Reshaping a minibinder against the thioesterase THEM4

The target is the acyl-coenzyme A thioesterase THEM4 from an Omnitrophica bacterium, and the sequence used here may be a single domain of it. The binding site spans several beta strands and their neighbouring loops.

Target sequence: MKKLELKDDGFCFVCGKKNRFGLKIDFTLEKPDKISCEFTPQKQHQGYANIVHGGIIGLILDEAMVQLLWKQGKLAVTADFQMRLREAAYTGEKLNFCARITKRKKRLIHTEATCCNMRGGIIAHAQAKCVLV

Starting binder, a helical design of 79 residues: DDDDEEDEDFEARILHDALTFVLKKLKKEGMKEAPRLLNILEDIEKEGKKRGKKYFRKKLNKHAKSIKKKMSKFLDANQ

Co-folded model of the target and the binder:
């Protein structure tokens, strides 16, 4: 595999400020190994009527784990991503996302992320293996 | 059975993190019970580090329903 040059040009679908079609989510570093964000999905983010598309939740979970590494000065790409959807999330509902590093083995970093609603309902959780570039 | 217990321990840690995170936000929004509930969650984490994952999971599950109920009551009363 060729060595990747990873650059942020502001067009990331999840966090890019220049992407008018993007989610424009801001991530907050809570601790050196923990990051969070919030997002209130709207009608355009639905799958079935009034239910947030699981892929939108997955996109945010994945980005949270990558952003955590990025904010630590580590450039990484997602090599493996697994998500379990547990409850439906509804458009208009504020969702909270958190991610953390669970294990590091050389260039391979294990992360996890969770989406919950304001009532303590667990919408989804994910695990990923990220490779440092 | 062993895979089920690992999943349950994993889920408990996720729930603890989620409750802690949301309660901190609700505290800022004026939930007067939030500091007490956060202390309960913190004590569960501290004792869980000493006693192990099974203790953590059981203690968290014992409190989780009550904590969620209080969070919902606050949210319903405030909008």

All structures and outcomes here are computed, so every verdict on binding reflects a predicted interface and none is a measurement.

At the start, the binder's helix 1 lies across the strands, and helix 3 meets the target loop carrying Met118, Arg119 and Gly120. Each step makes one or more changes to the binder and compares the result with the best design so far, called the reference.

1. Q: What does F10M do in helix 1? A: It is predicted to strengthen binding. The binder's Phe10 rests against target His125 and Gln127, whereas Met10 only grazes those residues and Arg86. A flexible side chain may fit this polar patch more easily than a rigid ring, though the lighter contacts do not themselves explain the gain. Met10 enters the reference.

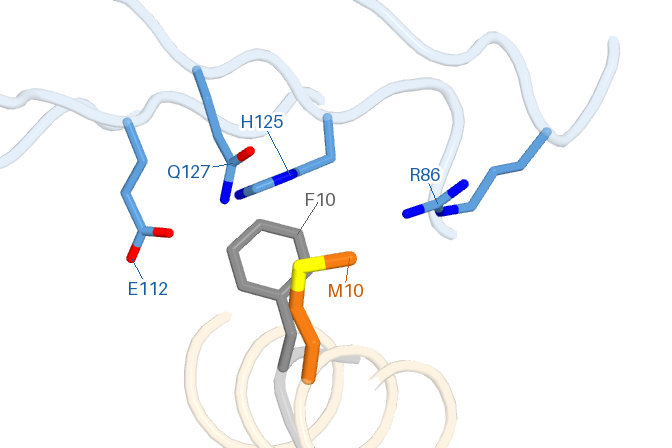
F10M near target Arg86, His125 and Gln127, with the old side chain gray, the new one orange and target residues blue. Here and below, any dashes link polar atoms that lie close in one sampled model; the description keeps to bonds found in a majority of the models.

2. Q: How does L26H+L75Y fare? A: The pair outperforms in silico and is kept. In helix 1, His26 preserves leucine's contact with target Met118 and adds a hydrogen bond to its backbone. In helix 3, Tyr75 lies against target Met118 and Arg119 as leucine did, while binder Met71 loses touch with Arg119. The hydrogen bond and the broad ring are both plausible contributors, but this step cannot separate them.

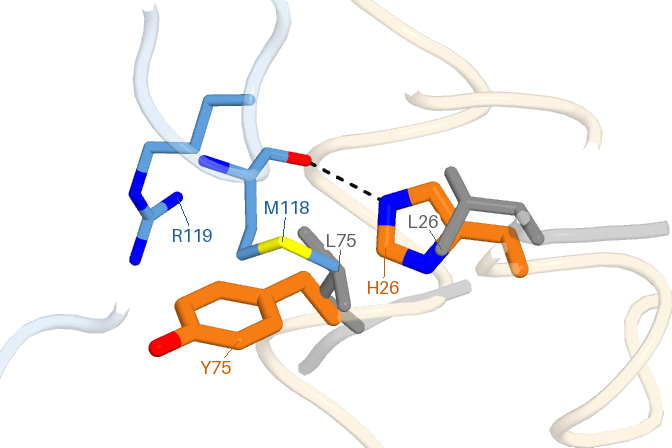
L26H+L75Y beside target Met118 and Arg119.

3. Q: What happens with E8K+F21L? A: Predicted binding is about the same, so the reference stands. Binder position 8 has no lasting contact with either charge. Leu21, in helix 1, meets target Ser36 and Asn96 just as phenylalanine does, suggesting that the ring is dispensable. Binder Asp17 gains a salt bridge to target Lys34, with no net benefit.

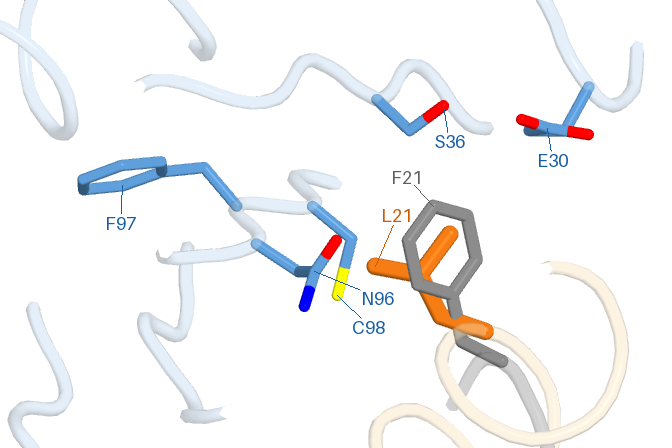
F21L with target Ser36, Asn96 and Cys98.

4. Q: Does K49E+K73E make a difference? A: The pair is predicted to be harmless, but brings no gain and is dropped. These binder positions, in helices 2 and 3, make no steady contact with the target before or after, which probably explains why reversing their charges matters so little.

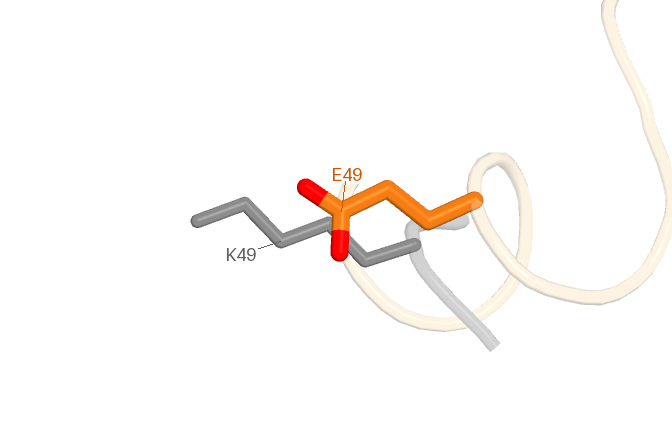
K49E, with no target residue close enough to draw.

5. Q: What comes of I14S+H26L+Y75H? A: This set is predicted to weaken binding sharply and is discarded. In helix 1, Ile14 nestles among target Thr114, Ile122 and His125; the smaller, polar Ser14 hydrogen-bonds to Thr114 but leaves the others. Leu26 gives up the hydrogen bond to the backbone of target Met118, while His75 still touches Met118 and Arg119. Lost hydrophobic contact and the lost backbone bond may both contribute.

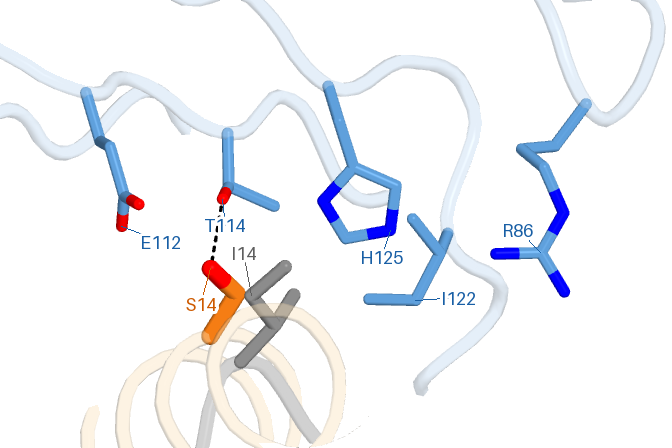
I14S with target Thr114, Ile122 and His125.

6. Q: And D9N+F21L? A: The combination is predicted to be helpful and becomes the reference. Leu21 now sits against target Asn96 and Cys98, where phenylalanine touched Ser36 and Asn96, and binder Asp17 again pairs with target Lys34. Binder position 9 stays off the interface. Since F21L brought no gain alongside E8K, the other change in each pair may matter, though the contacts do not show how.

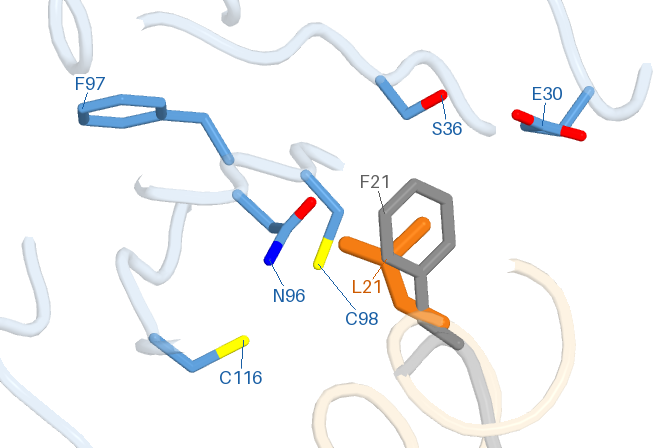
F21L with target Ser36, Asn96, Cys98 and Cys116.

7. Q: What is the effect of Y75D? A: It underperforms in silico and is not kept. Asp75 forms a salt bridge with target Arg119 but gives up tyrosine's broad contact with Met118 and Arg119. Binder Ser72 also leaves Arg119, and binder Lys25 loses its hydrogen bond to target Asn96, although binder Glu29 finds target Lys94. This single change suggests that covering the loop is worth more than matching its charge.

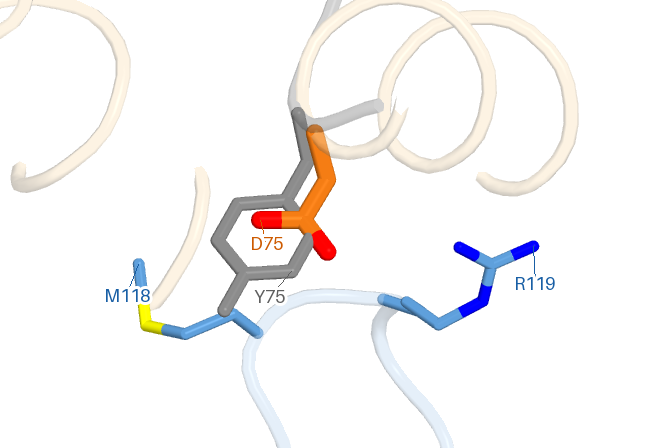
Y75D beside target Met118 and Arg119.

8. Q: How does helix 1 take D17E+A18I+V22L? A: Binding is predicted to weaken, so the reference stays. Binder Asp17 pairs with target Lys34 and Arg100, but the longer Glu17 keeps only Arg100. Ile18 reaches beyond target Cys116 to Gly120 and Ile122, and Leu22 adds Cys116 to valine's contact with Met118. Meanwhile, binder Leu21 slips off target Asn96. The extra bulk may prevent the helix from seating closely, though no change is isolated.

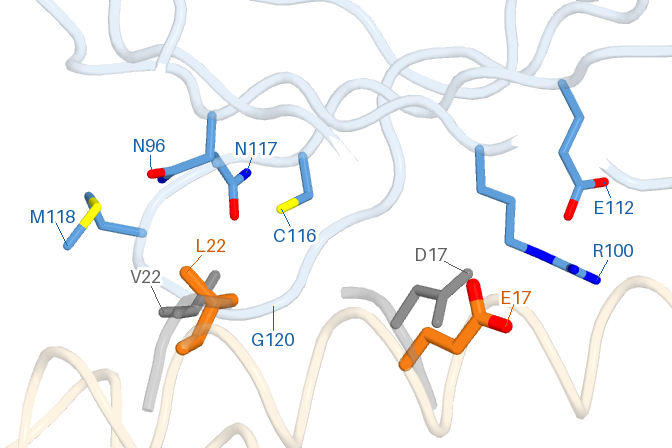
D17E and V22L with target Arg100, Glu112, Cys116 and Met118.

9. Q: What about K73E alone? A: The predicted effect is neutral, and the change is left behind. Neither lysine nor glutamate at this helix 3 position engages the target, in line with step 4.

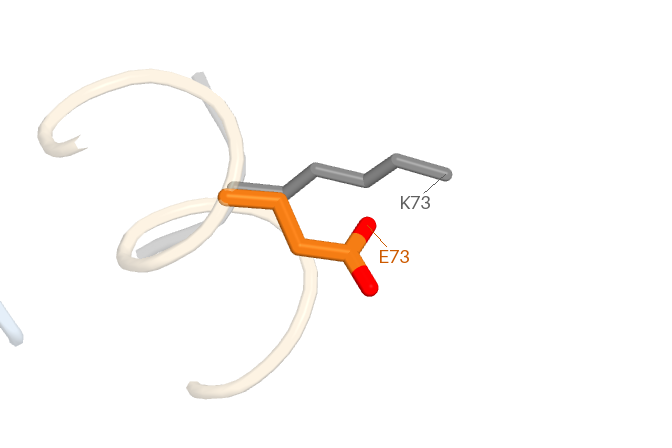
K73E, with no target residue within drawing range.

10. Q: Where does K49E+K69R lead? A: It performs about level with the reference in silico and is not adopted. Neither binder position holds a steady target contact. Elsewhere, binder Glu45 gains a salt bridge to target Lys31 and binder Asp17 settles against target Lys34 and Cys98, while binder Ser72 leaves target Arg119. These shifts yield no net gain.

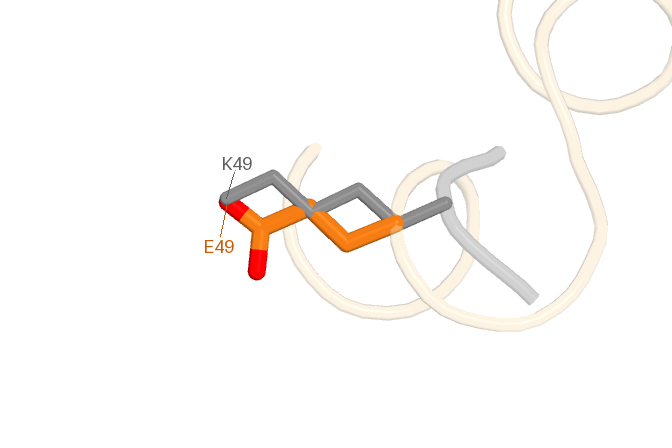
K49E, shown without target residues because none is near enough.

11. Q: What does A18E do? A: It is predicted to be very harmful and is rejected. Binder Ala18 fits against target Cys116. Glu18 pushes in among Thr114, Cys116 and Ile122, where its charge has no partner. Binder Ile14 loses target Thr114, and binder Asp17 loses its salt bridge to target Lys34. Together with step 8, this suggests a tight spot suited to a small, uncharged side chain.

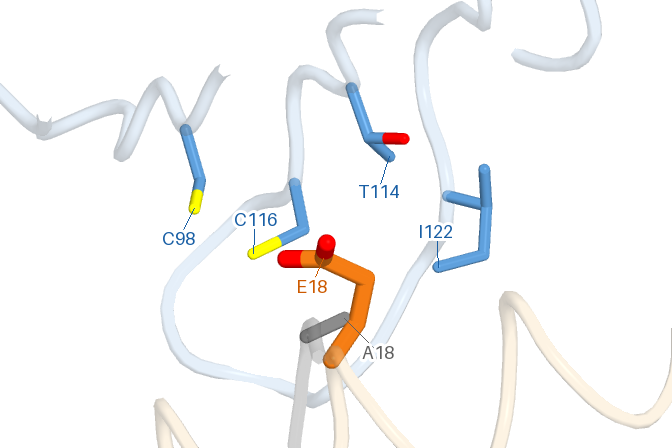
A18E among target Thr114, Cys116 and Ile122.

12. Q: What follows from E11Y+Y75L? A: The variant underperforms by a wide margin in silico and is dropped. In helix 1, tyrosine cannot form the salt bridge that Glu11 makes with target Arg86, and Leu75 removes the ring lying on target Met118 and Arg119. The prediction cannot place this binder reliably, so its new contacts are unknown. Leucine served at position 75 in the starting design, which casts some suspicion on E11Y without isolating it.

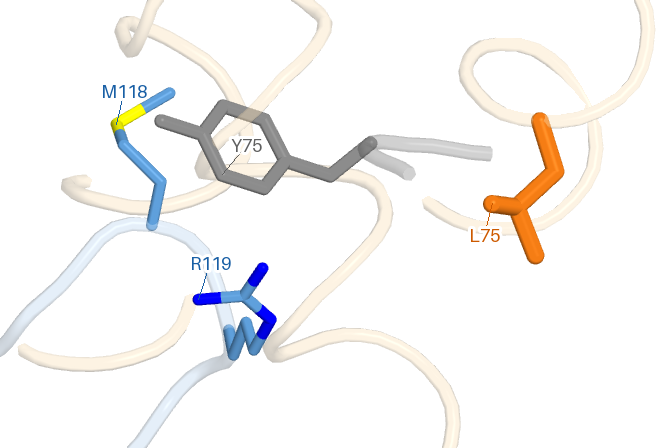
Y75L beside target Met118 and Arg119, with the variant laid onto the earlier design's pose.

13. Q: How do the charge reversals E11R+K68E fare? A: They are predicted to weaken binding and are set aside. Arg11 puts a positive charge next to target Arg86, where glutamate made a salt bridge. Binder position 68, in helix 3, merely brushes target Arg119 and Gly120 either way. Repulsion at position 11 is the likelier cause, though binder Lys25 also loses its hydrogen bond to target Asn96.

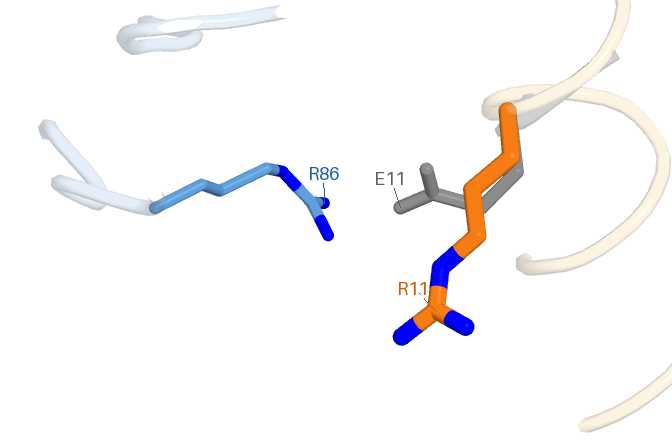
E11R next to target Arg86.

14. Q: What is the result of R13N+S72Y+Y75Q? A: Predicted binding falls steeply, and the reference holds. In helix 1, Arg13 forms a salt bridge with target Glu112 while lying against the like-charged Arg100. Asn13 relieves that repulsion but forfeits the bridge. Tyr72 touches target Arg119 as serine did, and Gln75 only skims Met118 and Arg119. Binder Ile14 and Lys25 also lose contacts, so the cost may be spread over both helices.

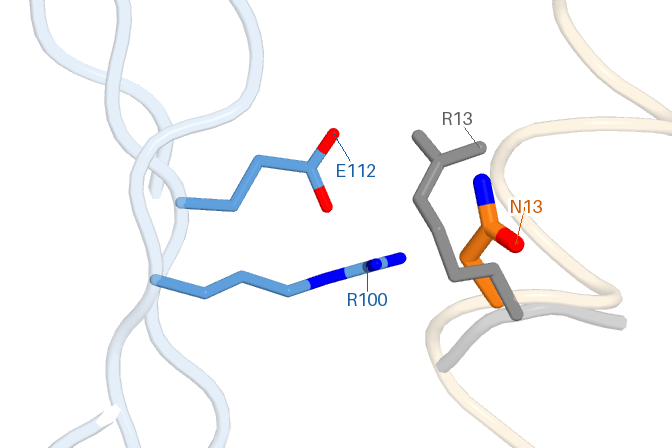
R13N with target Arg100 and Glu112.

15. Q: What happens under E11R+D17K+Y75P? A: The set is predicted to be severely harmful and is not carried forward. No trustworthy bound arrangement emerges, so any explanation rests on the old contacts. Binder Glu11 and Asp17 pair with target Arg86, Lys34 and Arg100, and making them positive would be expected to turn attraction into repulsion. Proline removes the ring at binder position 75 and may distort helix 3.

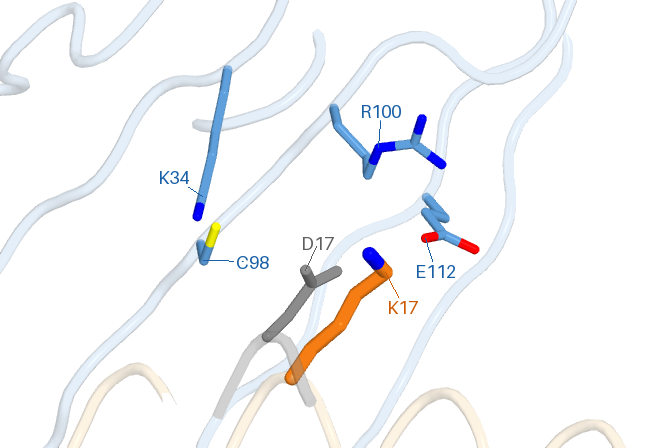
D17K with target Lys34, Arg100 and Glu112.

16. Q: How does helix 3 respond to K68I+Y75N? A: The pair is predicted to weaken binding greatly and is abandoned. Ile68, like lysine, hardly reaches the target. Asn75 keeps target Met118 but loses Arg119, as does binder Ser72. A short polar side chain probably covers too little of the loop, echoing step 7, although K68I may share the cost.

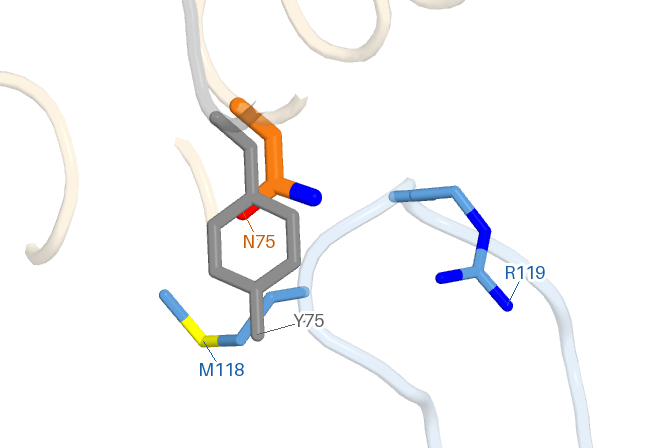
Y75N beside target Met118 and Arg119.

17. Q: What does D43N+K49E+L60I bring? A: It outperforms in silico and becomes the reference. None of these binder positions, in helices 2 and 3, steadily touches the target. Elsewhere, binder Met10 gains contact with target Gln127, Asp17 with target Cys98, and Glu45 forms a salt bridge to target Lys31. Binder Arg13 no longer presses against target Arg100. The effect is presumably indirect, and K49E gave no gain in steps 4 and 10.

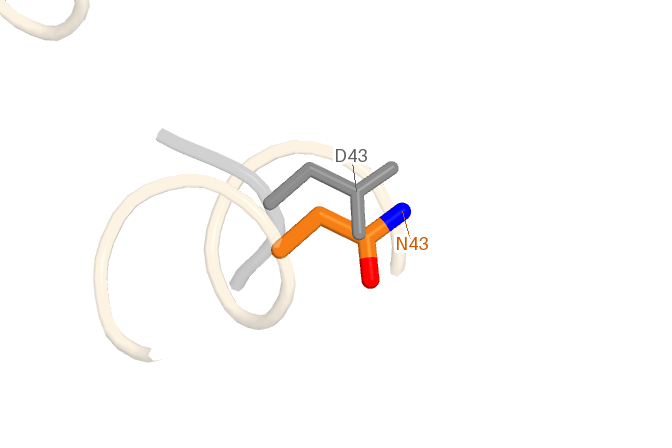
D43N, with no target residue near enough to show.

18. Q: What is the outcome of K25V+K68P? A: Binding is predicted to weaken, and the changes are not kept. In helix 1, Lys25 forms a salt bridge with target Glu38, hydrogen-bonds to Asn96 and leans on Met118. Val25 retains only Met118. Pro68 has little target contact but could disturb helix 3. Either change might be responsible, and a new salt bridge from binder Lys24 to target Glu30 does not compensate.

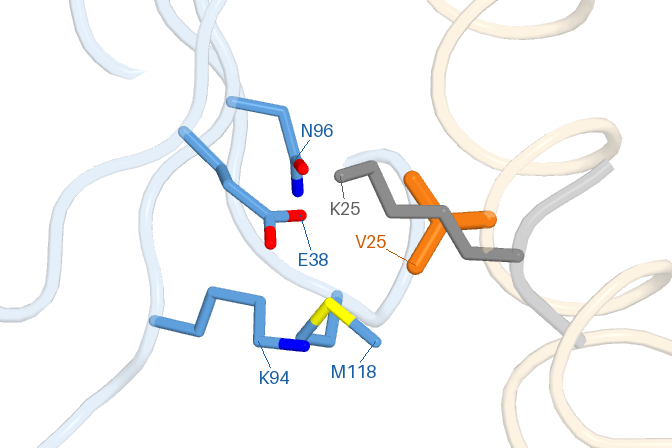
K25V with target Glu38, Asn96 and Met118.

The best design overall comes from step 17 and carries D9N+F10M+F21L+L26H+D43N+K49E+L60I+L75Y. Its interface is modelled with confidence, and it is predicted to bind far better than the starting design.

Final binder: DDDDEEDENMEARILHDALTLVLKKHKKEGMKEAPRLLNILENIEKEGEKRGKKYFRKKINKHAKSIKKKMSKFYDANQ

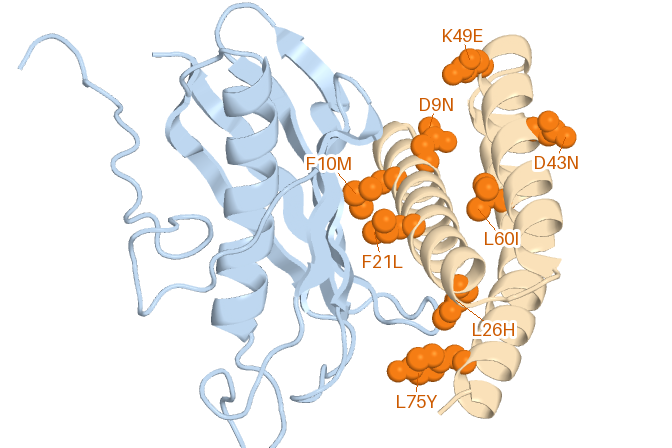
The final complex, with the target pale blue, the binder pale orange and side chains that differ from the start as orange spheres.

What does this target want from a binder? The predictions favor a helix 1 with a nonpolar middle: Ile14 against target Thr114, Ile122 and His125, a small Ala18 against Cys116, and Val22 against Met118. Methionine is preferred to phenylalanine at binder position 10, and leucine suffices at 21.

Around that core, they favor matched charges: binder Glu11 with target Arg86, Arg13 with target Glu112, Asp17 with target Lys34 and Arg100, and Lys25 with target Glu38. At the target's Met118 and Arg119, they favor a backbone hydrogen bond from binder His26 and a broad aromatic Tyr75, with binder Asp76 supplying the salt bridge. Much of this evidence comes from combined changes; only positions 10, 18 and 75 were tested singly at the interface.

The predictions disfavor charge or bulk at binder position 18, positive residues at 11 and 17, shorter uncharged replacements at 13 and 25, and small polar side chains at 14 and 75. Changes away from the interface are often neutral in silico, though some combinations help for reasons the contacts leave open.